Nanobody variants against a bacterial AsnC family transcriptional regulator

Target sequence: MIKIDETDLRILALLQKNGRITNRELSEELGLSPTPIFERVKKLEKSGIIAHYSAVLDASKLGKHLYAFAHISLKDHTKEKVAQFSADINEMEEVQECHYVTGDSDFILKILLSSMEDYRDFMMNKIFELQNIAKVESFLSLSVAKRNNFISLQSNEMKSLESRL

Starting nanobody (VHH) sequence: QVQLQESGGGLVQAGGSLRLSCTTSGFTGDPYRDSWFRQAPGEEREFVGAIRWRYGSTDYADSVKGRFTISRDNAKNTFYLQMNSLKTEDTAVYYCARLIALSLFSWEKVWGQGTQVTVSS

Co-folded model of the target and the binder:
């Protein structure tokens, strides 16, 4: 793992807020010349800390009005069968996230679809066609109170360490 | 506690027929879809066919269309798989399953224990 300093953290924070921010804009925000900024961004990209860049889309403007969370219980919990379920889910574009979880269910899926009818069709035609499904319990999102994909980059440990000095 | 039990499996010669039964017992809830699956040795379990509870519509895998028919007898809490023109490729353990609606958006699938069907040449 590469070493990340405070300047790198500030670059990451700015990039999370604006993935189109230029090296000149970063230079202005951070008070550094563009060459060190460019080198730092390349380091963060090569390390994989910056995984990729993408646009964030407004799902409702694209007719995708339903977020649903499906709690899936499997019939067979052997390592092979769990892996097969994950592989099958990875083929389904309707599923945005699939988490192998602790608790009473085995997986939680985050699903984005156009309507409740589409959700029921997705369950009947795709999920319940899988061989290892025992139970599905669905939680349909009525509204989104908070959605934040940003990772907090303020180092509370760095702040605490600095305050002790 | 819903339980399903298959019966009617056995040995049959190619070209022959068998009828499998799936009898339910215990609390059945609100049944939504009844189905048959099969599993040959060393292979994954595969869909054979299904019947929707409310409208009776059926759906079949391409490999069995025209040869297999699903029906049900609600008075006996039983549904059937009629298998005609059997081929050696139909040899498998056959499982019945019932999809039960727990609510508008929650379901439970209950499986039987399986019954062996062997088609000899």
């Amino acid at each position: 793992m590469i070493k990340i300093d405070e300047t790198d953290l500030r670059i990451l924070a700015l990039l999370q807020k604006n993935g189109r921010i230029t090296n000149r804009e970063l230079s202005e925000e951070l008070g550094l010349s563009p060459t060190p900024i460019f080198e730092r961004v390349k380091k963060l990209e090569k390390s994989g800390i910056i995984a990729h860049y993408s646009a964030v889309l407004d799902a409702s403007k694209l007719g995708k009005h339903l977020y649903a969370f499906a709690h899936i219980s499997l019939k067979d919990h052997t390592k092979e069968k769990v892996a097969q379920f994950s592989a099958d889910i990875n083929e389904m574009e309707e599923v945005q996230e699939c988490h192998y979880v602790t608790g009473d269910s085995d997986f939680i899926l985050k699903i984005l679809l156009s309507s409740m009818e589409d959700y029921r069709d997705f369950m009947m035609n795709k999920i319940f066609e899988l061989q290892n499904i025992a139970k599905v319990e669905s939680f349909l999102s009525l509204s989104v109170a908070k959605r934040n994909n940003f990772i907090s980059l303020q180092s509370n440990e760095m702040k605490s360490l600095e305050s002790r000095l | 506690q819903v339980q399903l039990q298959e019966s009617g499996g056995g040995l049959v010669q190619a070209g022959g027929s068998l009828r499998l039964s799936c009898t339910t017992s215990g609390f059945t809830g609100d049944p939504y879809r009844d189905s048959w699956f099969r599993q040959a040795p060393g292979e994954e379990r595969e869909f054979v066919g299904a019947i929707r509870w409310r409208y009776g519509s059926t759906d079949y895998a391409d490999s069995v269309k025209g040869r297999f028919t699903i029906s049900r007898d609600n008075a006996k809490n039983t549904f059937y798989l009629q298998m005609n023109s059997l081929k050696t490729e139909d040899t498998a353990v056959y499982y019945c399953a019932r999809l039960i609606a727990l609510s508008l958006f929650s379901w439970e699938k209950v499986w039987g224990q399986g019954t062996q069907v062997t088609v000899s040449s």

The site on this AsnC family regulator ran from a helical stretch carrying M116, Y119, R120, M123, M124, F128 and E129, through a loop at L130 to I133, into a strand from A134 to L140. In the starting design, the binder's CDR3 lay along that strand, with F105, W107 and K109 pairing backbone to backbone with target S138, V136 and A134, respectively. CDR1 met the helical face at target M124.

All structures and binding effects described here were computed, and none was measured. Residues are numbered sequentially along each chain, without an antibody numbering scheme. Each candidate was made from the best design so far, called the template, and compared with it.

The first candidate combined Y32I in CDR1 with K109R in CDR3, and from what the model said, the pair likely enhanced binding. K109 had rested against target F128 and hydrogen-bonded to its backbone. R109 did the same and also reached the backbone of target L130 and Q131, plausibly because its broad guanidinium group could serve several loop carbonyls at once. I32 only grazed target R120 and M124, whereas Y32 had packed against M124, and binder L104 and F105 gave up some helix contacts. Neither mutation was tested alone, and both entered the template.

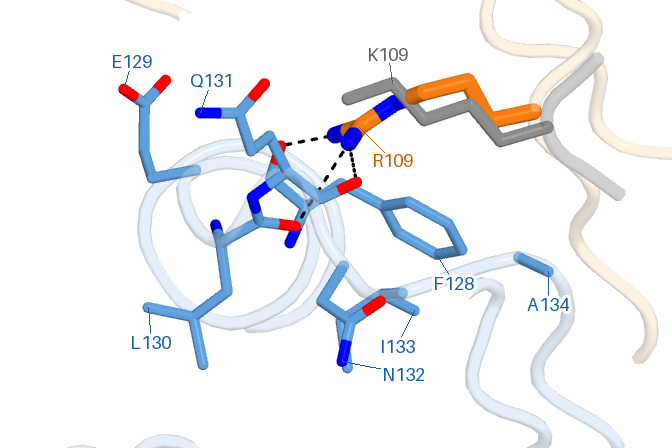
K109R beside target F128 to A134, with the old side chain in gray, the new one in orange and target residues in blue. Throughout, dashed lines are the polar contacts of just the one model drawn; the description keeps to bonds found in a majority of the models.

The variant with R33G and S106F was predicted to lose much of its affinity for the target. Binder R33 had bonded to the backbone of target M124 and F128 and formed a salt bridge with E129, while S106 had only brushed the target strand. The variant could not be placed reliably. Either the missing arginine or a bulky ring beside the strand could have been responsible.

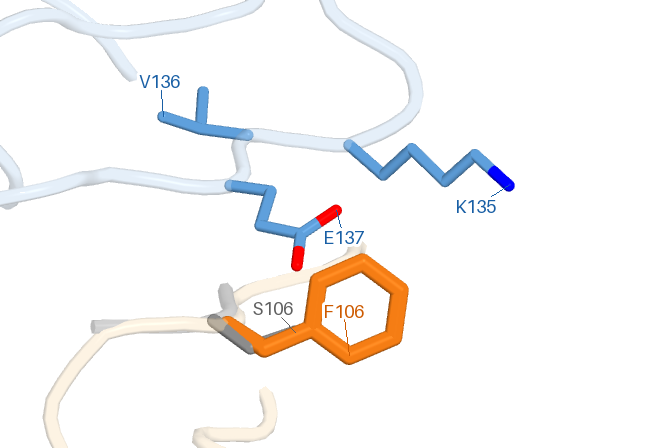
S106F beside target K135, V136 and E137.

Once L99K was introduced in CDR3, the modelled interaction weakened sharply, and no dependable binding mode remained. Binder L99 had sat against target M124 and F128. Lysine probably paid heavily for bringing a charge into that nonpolar patch, and the template kept its leucine.

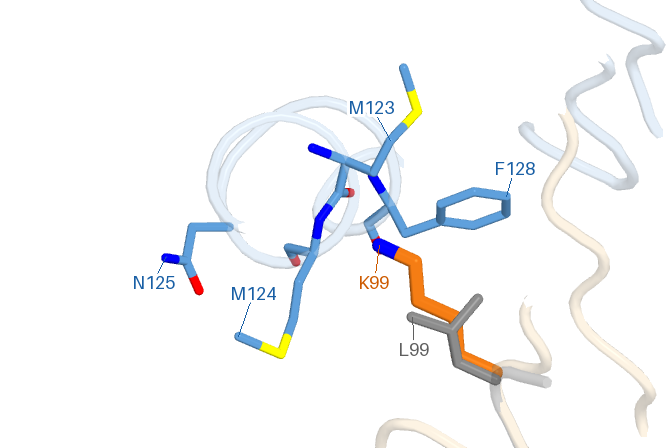
L99K laid onto the earlier design's pose, with target M123, M124, N125 and F128.

Against the template, the variant with L99I and R109I roughly tied on predicted affinity. I99 covered target M124 and F128 as leucine had. I109 lost arginine's hydrogen bonds to the loop, but kept the backbone pairing and lay against target F128 and A134. Elsewhere, binder F47 met target E129 and binder L102 met target K135, while binder D59 came near the like charge of E129. Added packing may have offset the lost bonds. Neither mutation was carried forward.

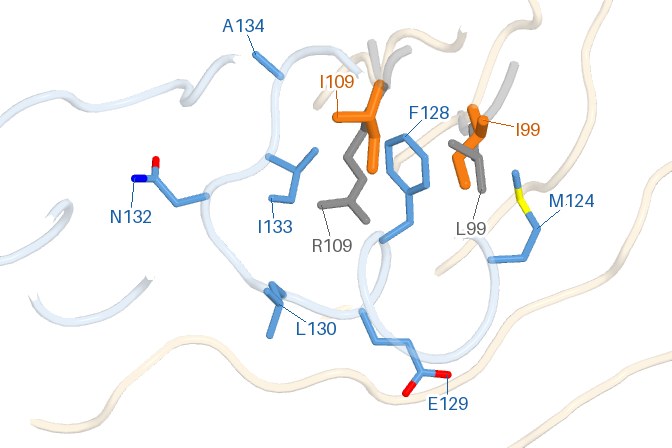
R109I and L99I with target M124, F128, A134 and neighbouring residues.

According to the model, F105V together with E108D likely diminished binding severely. In CDR3, F105 had covered target M116 and L140, and E108 had made glancing contact with target A134 and K135. Both side chains became shorter, but with no trustworthy structure, this candidate could not show which loss mattered. It was set aside.

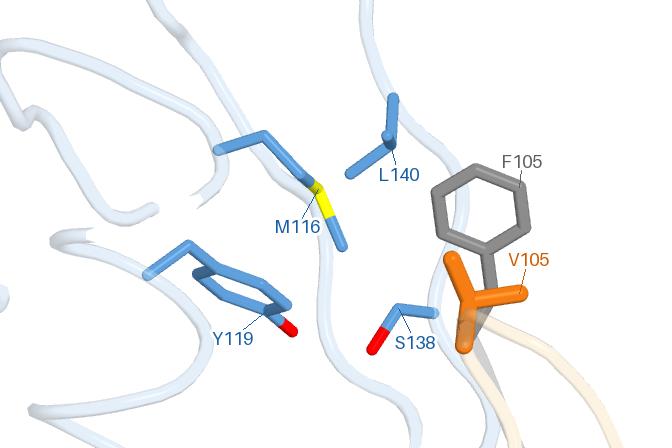
F105V among target M116, Y119, S138 and L140.

The S57T variant was predicted to gain affinity for the target. Neither serine nor threonine at this CDR2 position made lasting contact with the target, so the contacts did not explain the gain. T57 joined I32 and R109 in the template.

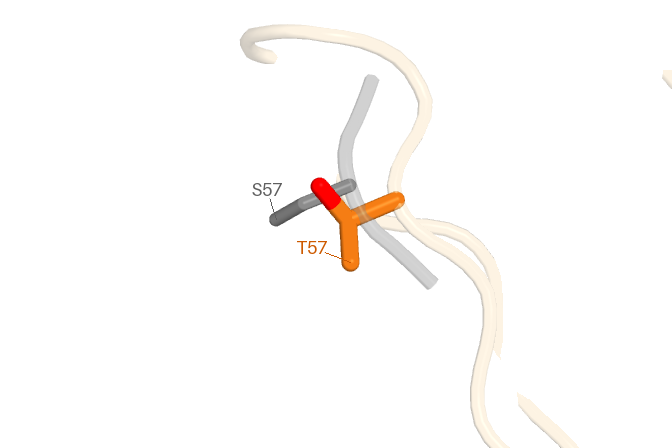
S57T, with no target residue near enough to be drawn.

Once L99V and R109K were introduced, the computed interaction weakened. V99 kept leucine's contact with target F128 and also touched M124. K109 still bonded to the backbone of target F128 and L130, but Q131 lost its bonds to both this position and binder R45. New packing by binder R33, F37 and F47 did not make up the difference. A looser hold on the loop was one possible cause and the smaller valine another. The template stayed as it was.

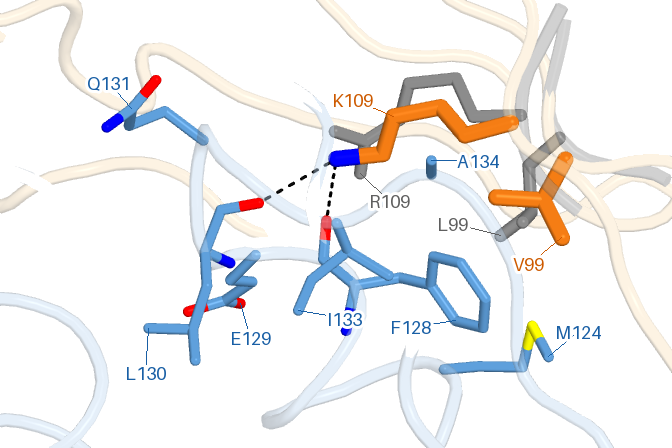
R109K and L99V with target residues including M124, F128, L130 and Q131.

Against the template, the R109G variant lost heavily on predicted affinity and had no convincing placement. Glycine removed the side chain that had leaned on target F128 and bonded to the adjoining loop. It may also have made the backbone too flexible to pair well with target A134. R109 was retained.

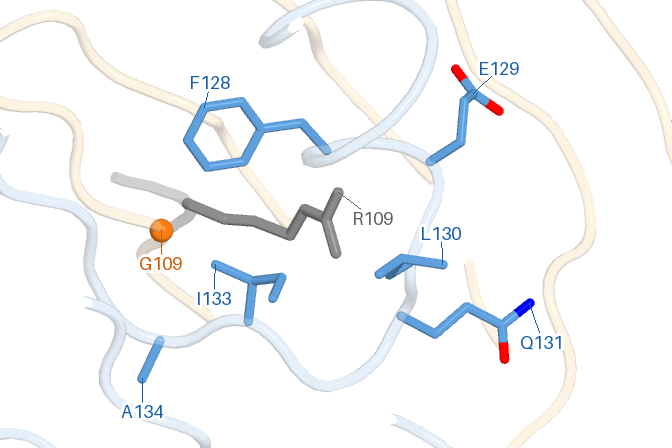
R109G beside target F128 to Q131, I133 and A134.

From what the model said, E108D alone likely diminished binding greatly. Binder E108 had lain against target K135, and the aspartate variant gave no reliable complex. Since the charge was unchanged, glutamate's extra reach or its greater tolerance of strand geometry may have mattered. This rejected mutation could by itself have accounted for the earlier loss with F105V, leaving the effect of that valine unknown.

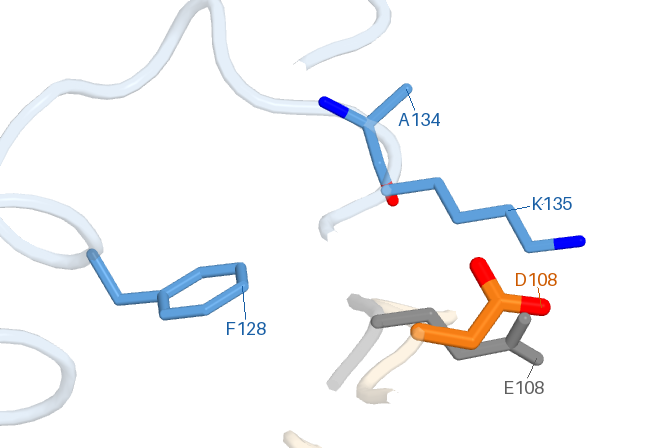
E108D near target F128, A134 and K135.

The variant with W107Y and R109K was predicted to lose a great deal of affinity. Binder W107 had spread across target R120, M123, M124 and F128. Tyrosine kept the backbone pairing with target V136 but covered only M124 and F128, and K109 made none of arginine's side-chain hydrogen bonds. Loosening the hold on helix and loop together probably explained the size of the drop. Neither mutation was kept.

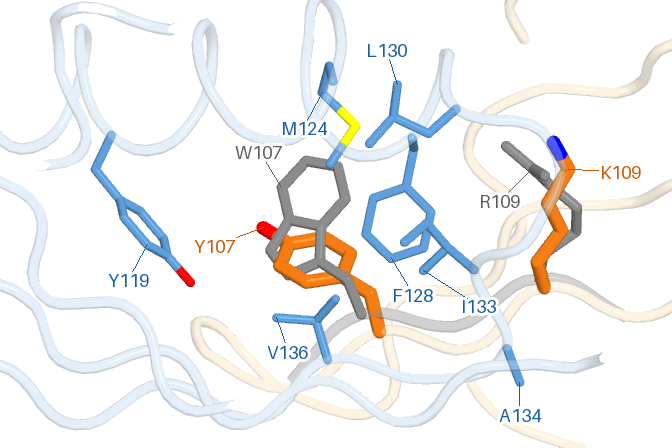
W107Y and R109K with target residues including M124, F128, L130 and V136.

With L99V and W107Y in place, the modelled interaction weakened. V99 touched target F128 as leucine had. Y107 settled against target Y119, M123 and F128, losing tryptophan's contacts with R120 and M124, and binder D59 approached the like-charged target E129. The loss was milder than when W107Y came with R109K, consistent with arginine helping to hold the interface, although position 99 also differed. The template was unchanged.

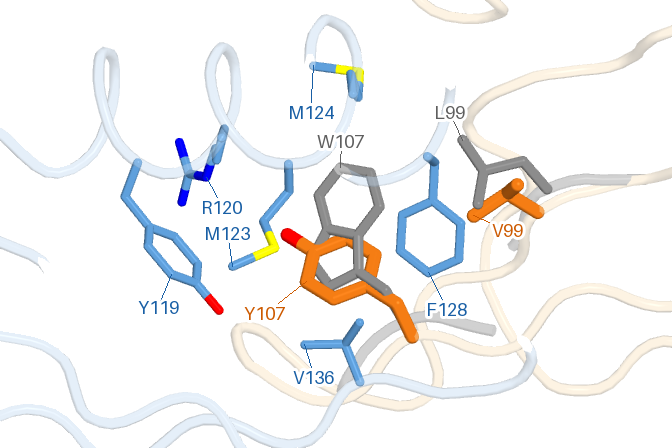
W107Y and L99V with target Y119, R120, M123, M124, F128 and V136.

Against the template, the variant with I32E and L102R won by a wide margin on predicted affinity. I32 had been resting on target M124, whereas E32 formed a salt bridge with target R120. Position 102 in CDR3 had no persistent contact before or after. Binder R33 traded its salt bridge with target E129 for packing against M124 and F128, and binder F37 met E129. Binder R45 lost its bond to target Q131, and R109 its packing against target F128. The new charge pair was the most visible explanation, but an indirect effect of R102 could not be excluded. Both mutations entered the template.

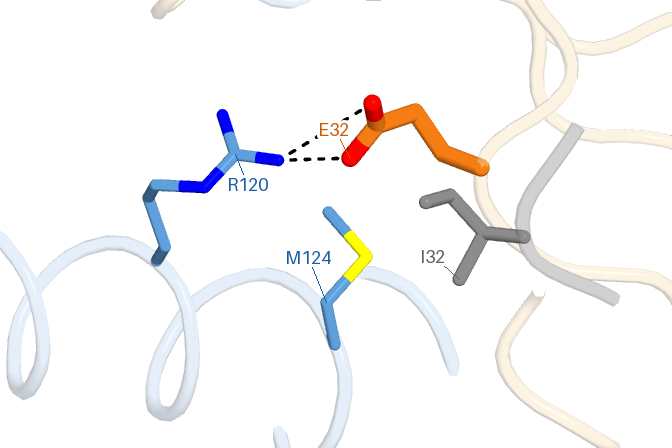
I32E beside target R120 and M124.

By the model's account, R33A with R109M likely diminished binding. A33 fell out of contact where arginine had both packed against and hydrogen-bonded to target M124 and F128. M109 lay against target F128 and A134 but could not replace arginine's bonds to the backbone of F128, L130, Q131 and I133, although binder W111 picked up a bond to I133. Because a nonpolar residue had been tolerated at 109 earlier, the alanine may have carried much of the cost, but no candidate isolated it. Both arginines stayed.

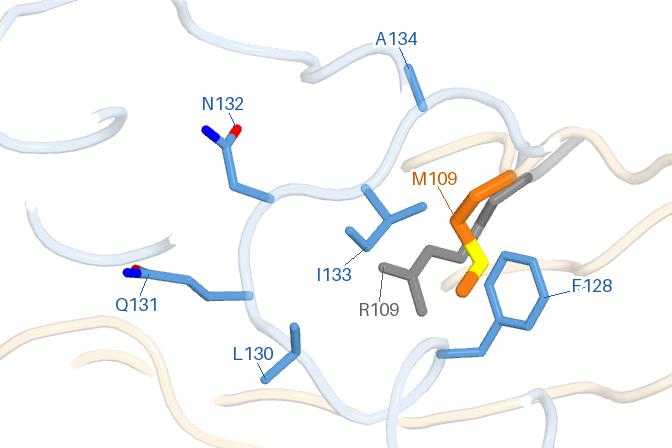
R109M beside target F128 and L130 to A134.

The R33F variant was predicted to keep about the affinity of the template. F33 retained packing against target M124 while giving up the hydrogen bonds and the contact with F128, and binder W107 lost touch with target Y119. This suggested that bulk over M124 could serve about as well as arginine's polar contacts. The mutation was not adopted.

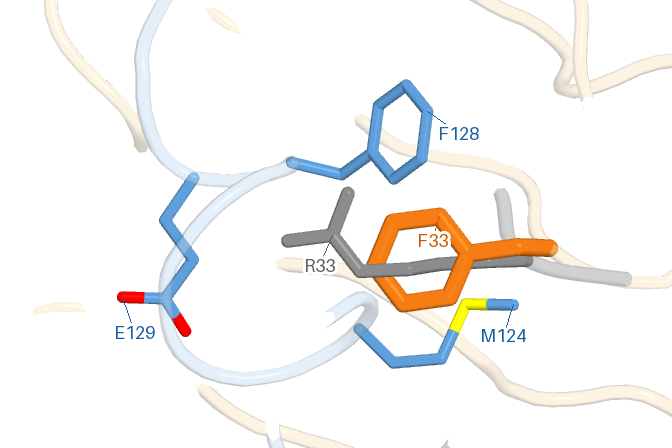
R33F beside target M124, F128 and E129.

Once F105I was introduced, the computed interaction persisted essentially unaltered. I105 kept the backbone bonds to target S138 and the packing against M116, Y119 and L140, exchanging a contact with R120 for one with S138. Binder W107 slipped away from target Y119 and R120. An aromatic ring therefore seemed unnecessary at 105, though the template kept phenylalanine.

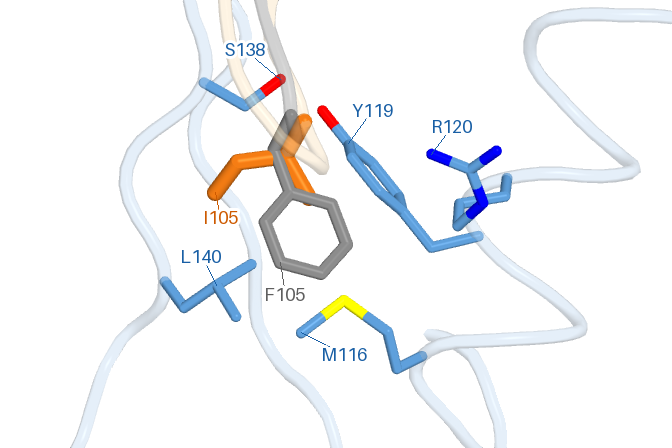
F105I among target M116, Y119, R120, S138 and L140.

The best design overall was the candidate that added I32E and L102R. It differed from the start by Y32E, S57T, L102R and K109R, and was predicted to bind far better, with a confidently modelled interface.

Final sequence: QVQLQESGGGLVQAGGSLRLSCTTSGFTGDPERDSWFRQAPGEEREFVGAIRWRYGTTDYADSVKGRFTISRDNAKNTFYLQMNSLKTEDTAVYYCARLIARSLFSWERVWGQGTQVTVSS

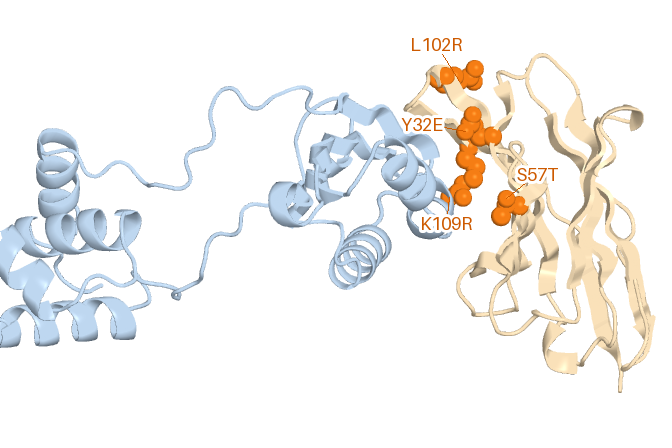
The whole final complex, with the target in pale blue, the binder in pale orange and side chains that differ from the start as orange spheres.

The predictions favored a binder whose CDR3 backbone paired with the target strand at positions 105, 107 and 109 while its side chains covered the neighbouring helical face. That meant leucine or isoleucine at 99 against target M124 and F128, phenylalanine or isoleucine at 105 against target M116 and L140, and tryptophan at 107. At 109 they favored arginine for the target's loop backbone, with isoleucine a match when paired with L99I. They also favored glutamate at 108 beside target K135, a large residue at 33 over target M124, and glutamate at 32 facing target R120, tested only alongside R102. T57 helped for no evident reason. The predictions argued against lysine at 99, aspartate at 108 and glycine at 109, each very costly alone. On the weaker evidence of paired mutations, they also disfavored very small residues at 33, valine at 99, phenylalanine at 106, tyrosine at 107 and lysine at 109.